Editing an antibody Fv against a PTS EIIA domain

The target was a PTS EIIA type-2 domain-containing protein from Liquorilactobacillus.

Target sequence: MKKIILWEPSFTVLNKASLLEAITDYLVKHGLIKDQKEAIIAINKREILGSTLIAPNLAIPHLKSYAIREAALIFVKLQNTLTDWQKDSQVERFIFTIVPEKCPVADLKMLKYFYIKLADDKKMEIFSHGSQKEIQKIL

Starting Fv, numbered sequentially along each chain: VH: EVQLVQSGAEVKKPGESLKISCKGSGYSFNYKDIGWVRQMPGKGLEWMGFIYPGDSNINYAPSFQGQVTISADKSISTAYLQWSSLKASDTAMYYCARLIAHFLGGFLGSWGQGTLVTVSS VL: DIQMTQSPSSLSASVGDRVTITCRASQSIIFYLAWYQQKPGKAPKLLIYAADYLESGVPSRFSGSGSGTDFTLTISSLQPEDFATYYCQQGYDDTVTFGQGTKVEIK

Predicted starting complex, target first:
């Protein structure tokens, strides 16, 4: 499973739609997804089912799809907050979790350890407010 | 320090309404699910459902759908469990618990002290 | 719904004994399994989550193992304070089900 940190990337991100386009374009160019449009559709379908906010400024968009080539965690810290991710939200931190339809056992174990970190209040403080170096140590 | 403090014990008659509370502190209340668990006298634990206070999204266990109402008031960091008409079979201990993260399958890390509800004629 | 079956329903053991409690899911729950301890008159306490991860402050004599459908809670050396009822709980796919419980009695 790949672990990627995009810290204040030079993407032109104005809103949710432009963030999803920028992230999925990055993932296509790095060989992690097959189909940008299908990935955006799948993320949006998941977001309709319920909130992925786990802190005031942090969302965890996730999807399982045939469009995914490789399991990955992608931490994104934007320069500016998005106010349109969800109604009444201000989000600048994202952990995109992407999983192929047939996920290898080794990647499932790495997902388990990641989810355990989300259950730890000290780790959550780092994900929500920590520096790039702190994030790199725990991702 | 994470704390869940529940309202006191209740003695009620069949047909009466009831709303019990669970006040959370020491964490970001709006962004953690609060679940409810029933334990009938001498019995095991039964899942009732959870609420995400941030958007009031509620997931009821099938056997409790339509039997109770789960709600939350973000302004006072409080979750509620409510009956419109109590039955004697509602006699039980009721716990609230904070889910660690629902992506981990709703593991219940912090528990309230419980509210004993006694319904008798 | 995913059914959780615990075994045994109750057991008696001496201080120092190794105790094992098993939990079987009616379908694969991968690693979405927790163990709780409940003492009489008290709220349940989380011991283990994600099948094998020990909660902070829980003594190291407690351990969990398994994946898929078959899971085990082990107490390596039973202590007097371990007299309690133990519950497994699945949390797979936004559902929650508890096992029926295992009462551990100390001789």
């Amino acid at each position: 499973m790949k672990k990627i940190i995009l810290w204040e990337p030079s993407f032109t991100v104005l809103n949710k739609a432009s963030l999803l386009e920028a992230i999925t374009d990055y993932l296509v160019k790095h060989g992690l997804i097959k189909d940008q449009k299908e990935a955006i559709i799948a993320i949006n379908k998941r977001e309709i089912l319920g909130s992925t906010l786990i802190a005031p400024n942090l969302a965890i968009p996730h999807l399982k799809s045939y469009a995914i080539r490789e399991a990955a965690l992608i931490f994104v810290k934007l320069q500016n907050t998005l106010t349109d991710w969800q109604k009444d939200s201000q989000v600048e931190r994202f952990i995109f979790t992407i999983v192929p339809e047939k996920c290898p056992v080794a990647d499932l174990k790495m997902l388990k350890y990641f989810y355990i970190k989300l259950a730890d209040d000290k780790k959550m403080e780092i994900f929500s407010h920590g520096s790039q170096k702190e994030i790199q140590k725990i991702l | 320090e994470v704390q869940l403090v529940q309202s006191g014990a209740e003695v009620k008659k069949p047909g009466e309404s009831l709303k019990i509370s669970c006040k959370g502190s020491g964490y970001s209340f709006n962004y953690k699910d609060i679940g409810w668990v029933r334990q009938m006298p001498g019995k095991g634990l039964e899942w009732m459902g959870f609420i995400y206070p941030g958007d009031s999204n509620i997931n009821y266990a099938p056997s409790f759908q339509g039997q109770v109402t789960i709600s939350a008031d973000k302004s006072i960091s409080t979750a509620y469990l409510q009956w419109s008409s109590l039955k004697a079979s509602d006699t039980a201990m009721y716990y609230c618990a904070r889910l660690i993260a629902h992506f981990l399958g709703g593991f219940l890390g912090s528990w309230g002290q419980g509210t004993l509800v006694t319904v008798s004629s | 719904d995913i059914q959780m079956t615990q075994s045994p329903s109750s057991l008696s053991a001496s201080v120092g004994d190794r105790v094992t409690i098993t939990c079987r899911a009616s379908q694969s729950i991968i690693f979405y399994l927790a163990w709780y301890q409940q003492k009489p008159g008290k709220a349940p306490k989380l011991l283990i989550y994600a099948a094998d991860y020990l909660e902070s402050g829980v003594p190291s004599r407690f351990s969990g193992s398994g994946s898929g459908t078959d899971f085990t809670l082990t107490i390596s050396s039973l202590q007097p304070e371990d007299f309690a009822t133990y519950y497994c709980q699945q949390g797979y796919d936004d559902t929650v089900t508890f096992g029926q419980g295992t009462k551990v009695e100390i001789k």

All structures and binding effects described here were inferred by computation, not observed in experiments.

The first step combined VH Y31I and VH R98H, and came out far behind the starting design in the prediction. VH Y31, in CDR-H1, had rested on the target loop L53, I54, A55 and P56, while VH R98 had no stable contact. The variant could not be placed reliably, perhaps because isoleucine covered the loop less well than a flat ring.

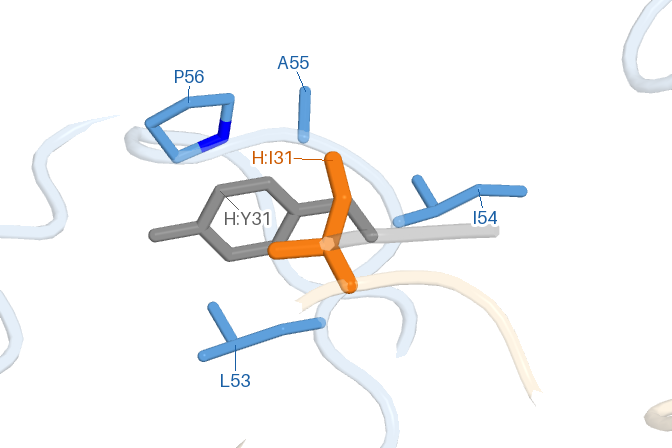
VH Y31I is shown with target L53, I54, A55 and P56, the old side chain gray, the new one orange and the target's residues blue. Only one of the repeated predictions is pictured each time, with dashes for its possible hydrogen bonds; the description keeps to bonds found in a majority of the models.

VH F103Y with VL F31Y was computed to be unfavorable. In CDR-H3, VH Y103 kept target I60, H62 and Y115 and exchanged T52 for I54, while VL Y31 in CDR-L1 still lay against target K112. Neither added hydroxyl found a hydrogen bond to the target, so burying them may have been costly.

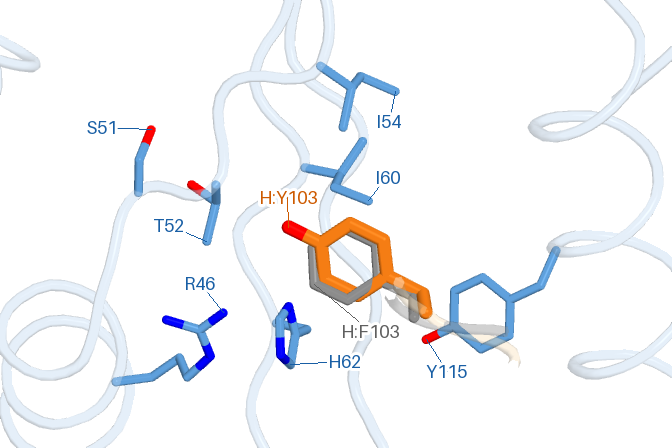
VH F103Y is shown with target T52, I54, I60, H62 and Y115.

Next, VH Y31F and VH N57Q came out behind in the prediction. The phenylalanine covered the same loop as the tyrosine, and VH Q57 in CDR-H2 turned a glancing contact into a hydrogen bond with the backbone of target L49. These contacts did not explain the setback.

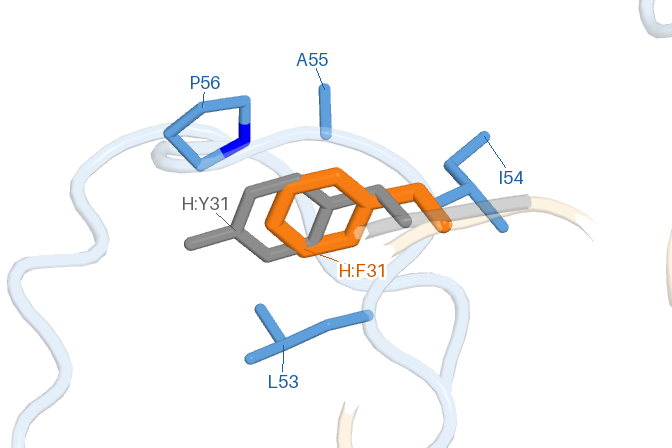
VH Y31F is shown with target L53 through P56.

The prediction was strongly unfavorable for VH Y31M with VH I100D. No dependable pose remained. The edits removed the ring from the target loop and put a charge where VH I100 had met the nonpolar target A119, and either could have been responsible.

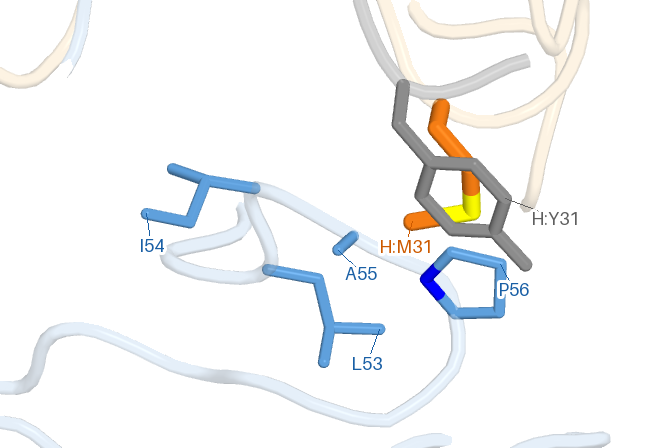
VH Y31M is shown with target L53 through P56.

VH R98N and VL F31Q also fell far behind in the prediction, with the binding pose unresolved. Glutamine offered less nonpolar surface for target K112. VH R98, despite lacking a stable target contact, may have supported the base of CDR-H3.

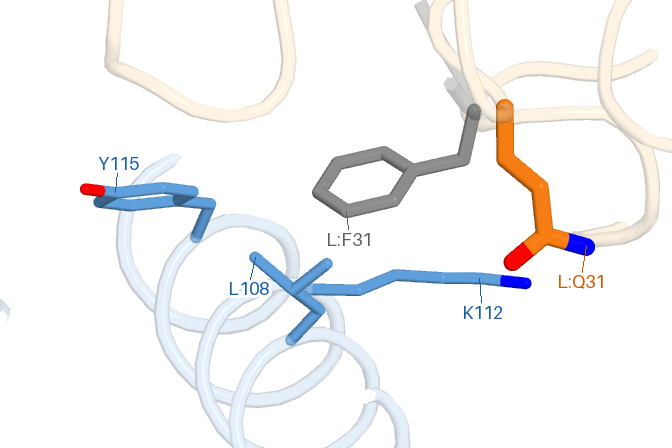
VL F31Q, overlaid on the earlier design's pose, is shown with target L108, K112 and Y115.

Pairing VH Y31V with VL Y53I was computed to be highly unfavorable. The model settled on no pose. Branched side chains had replaced rings at both the target L53–P56 loop and the helical target I116, possibly leaving too little cover at each.

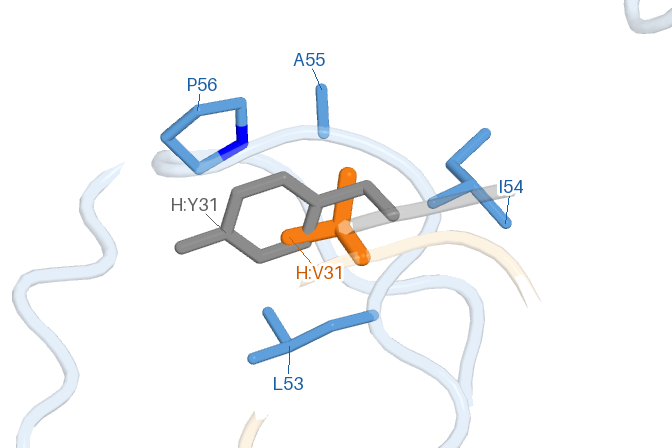
VH Y31V is shown with target L53 through P56.

VH Y52E with VL A50G came out far behind in the prediction, again without a trustworthy pose. VH Y52 had touched target S51 and hydrogen-bonded to the backbone of target L53, a bond glutamate might not preserve. In CDR-L2, glycine removed a methyl group that had sat by target K112 and I116.

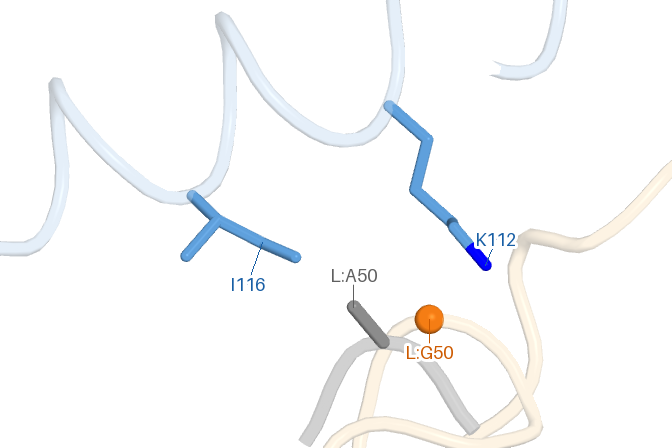
VL A50G is shown with target K112 and I116.

VH I100L and VH H102K together were computed to be favorable and became the running best. VH L100 only grazed target A119, but VH K102 lay against target I54, whereas the histidine had merely brushed R46 and S51. VH F103 also reached target I54 and VH D55 packed against target S51, although VL A50 lost target I116. Fuller coverage of the loop plausibly outweighed the losses.

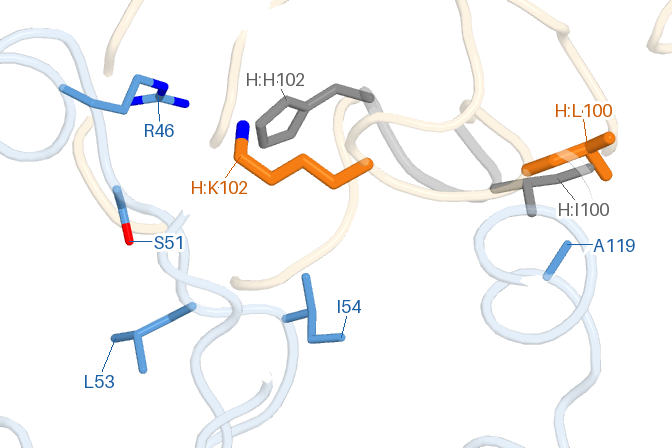
VH H102K and VH I100L are shown with target R46, S51, I54 and A119.

On that background, VH Y31N with VH F103G was strongly unfavorable in the prediction. Of the target loop, VH N31 retained only P56, and VH G103 scarcely reached target I60 and Y115. VH K102 gained a hydrogen bond to the target S51 backbone as VH D55 lost one. Stripping two nonpolar patches probably dominated.

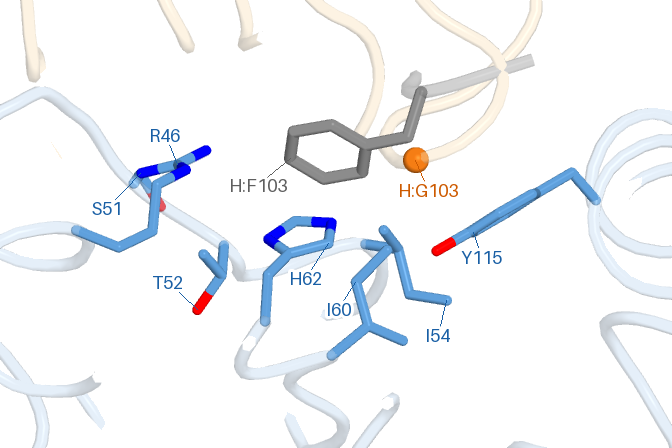
VH F103G is shown with target T52, I54, I60, H62 and Y115.

The step with VH Y31G and VL A50E landed far behind in the prediction and yielded no reliable pose. Glycine left no side chain for the target loop. Glutamate might have complemented target K112, but may have been too large where alanine had sat close enough to hydrogen-bond through its backbone.

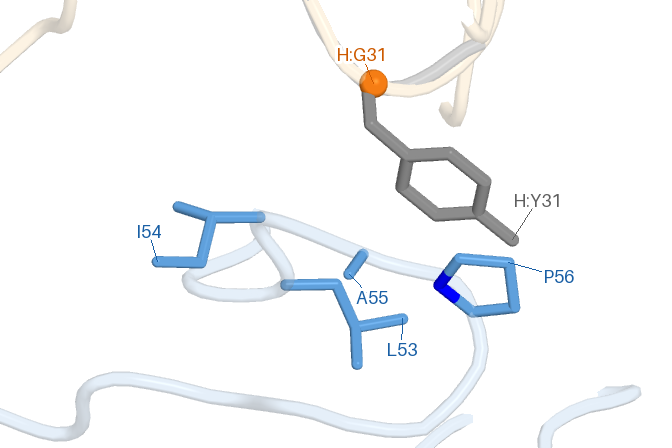
VH Y31G, overlaid on the earlier design's pose, is shown with target L53 through P56.

VH D55E plus VL Y53H was computed to be unfavorable. VH E55 kept its hold on target S51 and added a hydrogen bond to target Q86, while VL H53 still met target I116. The contacts left the result unexplained, though the smaller, more polar histidine may have suited isoleucine less well.

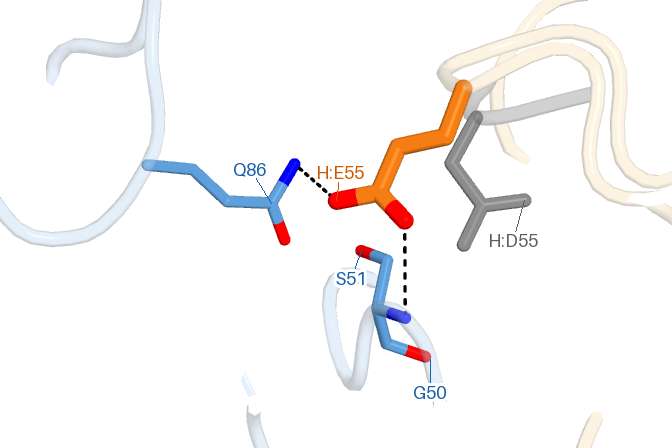
VH D55E is shown with target G50, S51 and Q86.

With VH Y31A and VH K32Y, the design came out far behind in the prediction. VH A31 kept only a faint contact with target I54, and VH Y32 just skimmed target L118 and D121. A ring one position along evidently did not replace the ring on the loop.

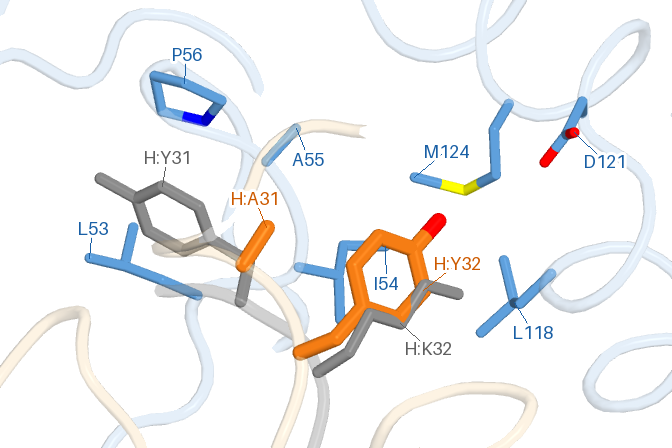
VH Y31A and VH K32Y are shown with target L53 through P56, L118 and D121.

VH G54L with VH F103E came out ahead in the prediction and was carried forward. VH L54 gave CDR-H2 a nonpolar contact with target L53 that glycine had lacked. VH E103 kept target I60 and Y115, gave up T52, I54 and H62, and reached L118, while VH K102 slipped off target I54. The leucine was a plausible source of the gain, but the edits were not tested separately.

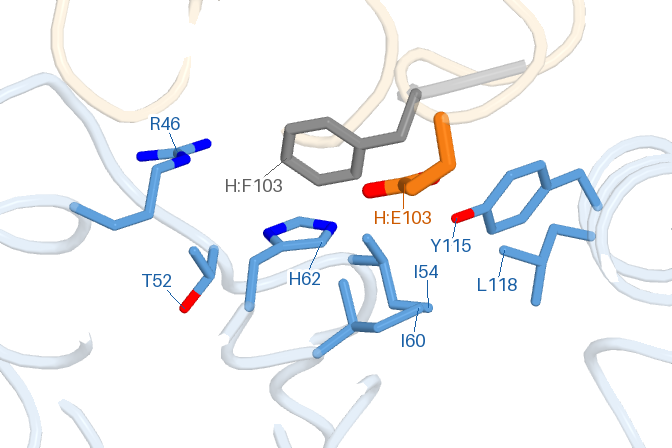
VH F103E is shown with target I54, I60, H62, Y115 and L118.

VL F31E and VL A50Y were computed to be strongly unfavorable, so the running best stood. VL E31 formed a salt bridge with target K112, but VL Y50 lost the alanine's backbone hydrogen bond to K112 and its contact with target I116. VH D55 and VH N57 also lost their bonds to the target backbone, suggesting that the bulky tyrosine had shifted the whole Fv.

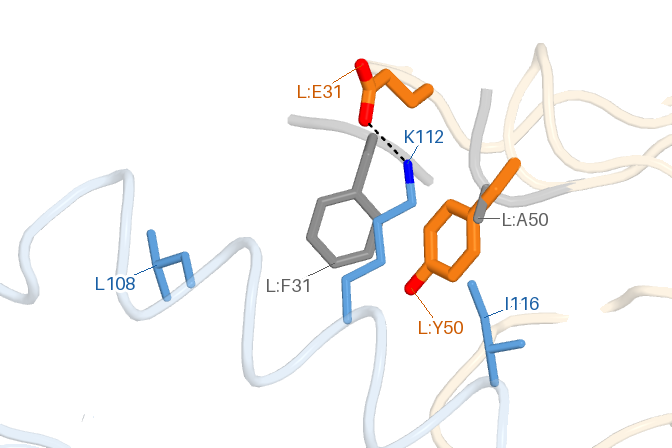
VL A50Y and VL F31E are shown with target L108, K112 and I116.

The combination of VH L99G and VH E103P was favorable in the prediction and became the running best. VH P103 met the same target I60, Y115 and L118, and neither residue at VH 99 made steady contact. VH K32 lost a hydrogen bond to the target L118 backbone, and VH L104 left target I116. The contacts thus showed no gain, but removing a charge from nonpolar surroundings or reshaping CDR-H3 may have helped.

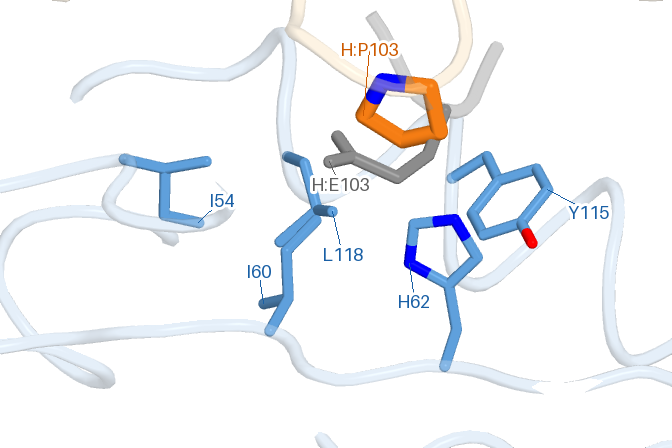
VH E103P is shown with target I60, Y115 and L118.

VH Y31V with VH K32V came out far behind in the prediction. VH V31 covered target L53 through A55 but missed P56, and VH V32 lost the lysine's light touch on target L118. VH S28 picked up target P56 and VH R98 formed a salt bridge with target D121, but VH D55 and VH A101 lost packing on target S51 and A119, respectively. The new contacts apparently did not compensate.

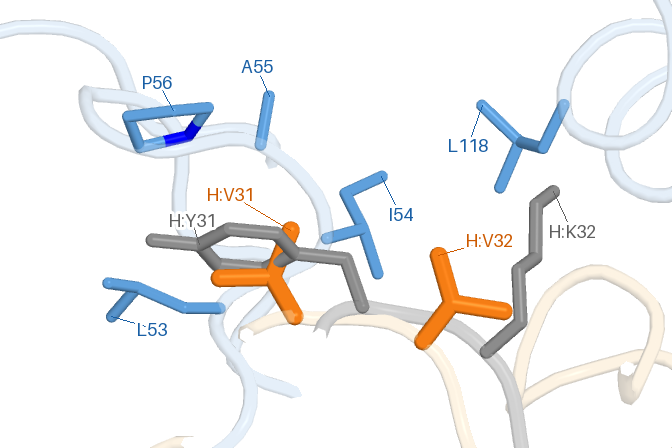
VH Y31V and VH K32V are shown with target L53 through P56 and L118.

The best design overall carried VH G54L, L99G, I100L, H102K and F103P, with VL unchanged. It came out far ahead of the start in the prediction, with a confidently modelled interface.

Final sequence: VH: EVQLVQSGAEVKKPGESLKISCKGSGYSFNYKDIGWVRQMPGKGLEWMGFIYPLDSNINYAPSFQGQVTISADKSISTAYLQWSSLKASDTAMYYCARGLAKPLGGFLGSWGQGTLVTVSS VL: DIQMTQSPSSLSASVGDRVTITCRASQSIIFYLAWYQQKPGKAPKLLIYAADYLESGVPSRFSGSGSGTDFTLTISSLQPEDFATYYCQQGYDDTVTFGQGTKVEIK

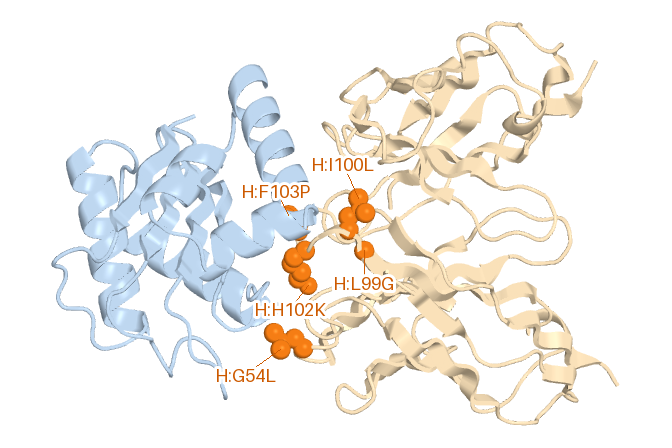
The final complex is shown with the target pale blue, the binder pale orange and the changed side chains as orange spheres.

On the target loop, the predictions favor tyrosine at VH 31 across L53–P56. Every replacement fell behind, although each came with a second edit. They also favor leucine at VH 54 against target L53, lysine at VH 102, modelled against target I54 in the final design, and hydrogen bonds from VH Y52, D55 and N57 to the target backbone.

Around target I60, Y115, L118 and A119, the predictions favor compact nonpolar residues at VH A101 and P103, with VH L104 alongside. VH 103 did not need an aromatic ring. On the VL side, they favor F31 and a small A50 against target K112, an acidic D52 for the salt bridge, and Y49 and Y53 on target I116. They argue against shrinking VH 31, against glycine or bulk at VL 50, and against giving up close packing for an extra hydrogen bond or salt bridge.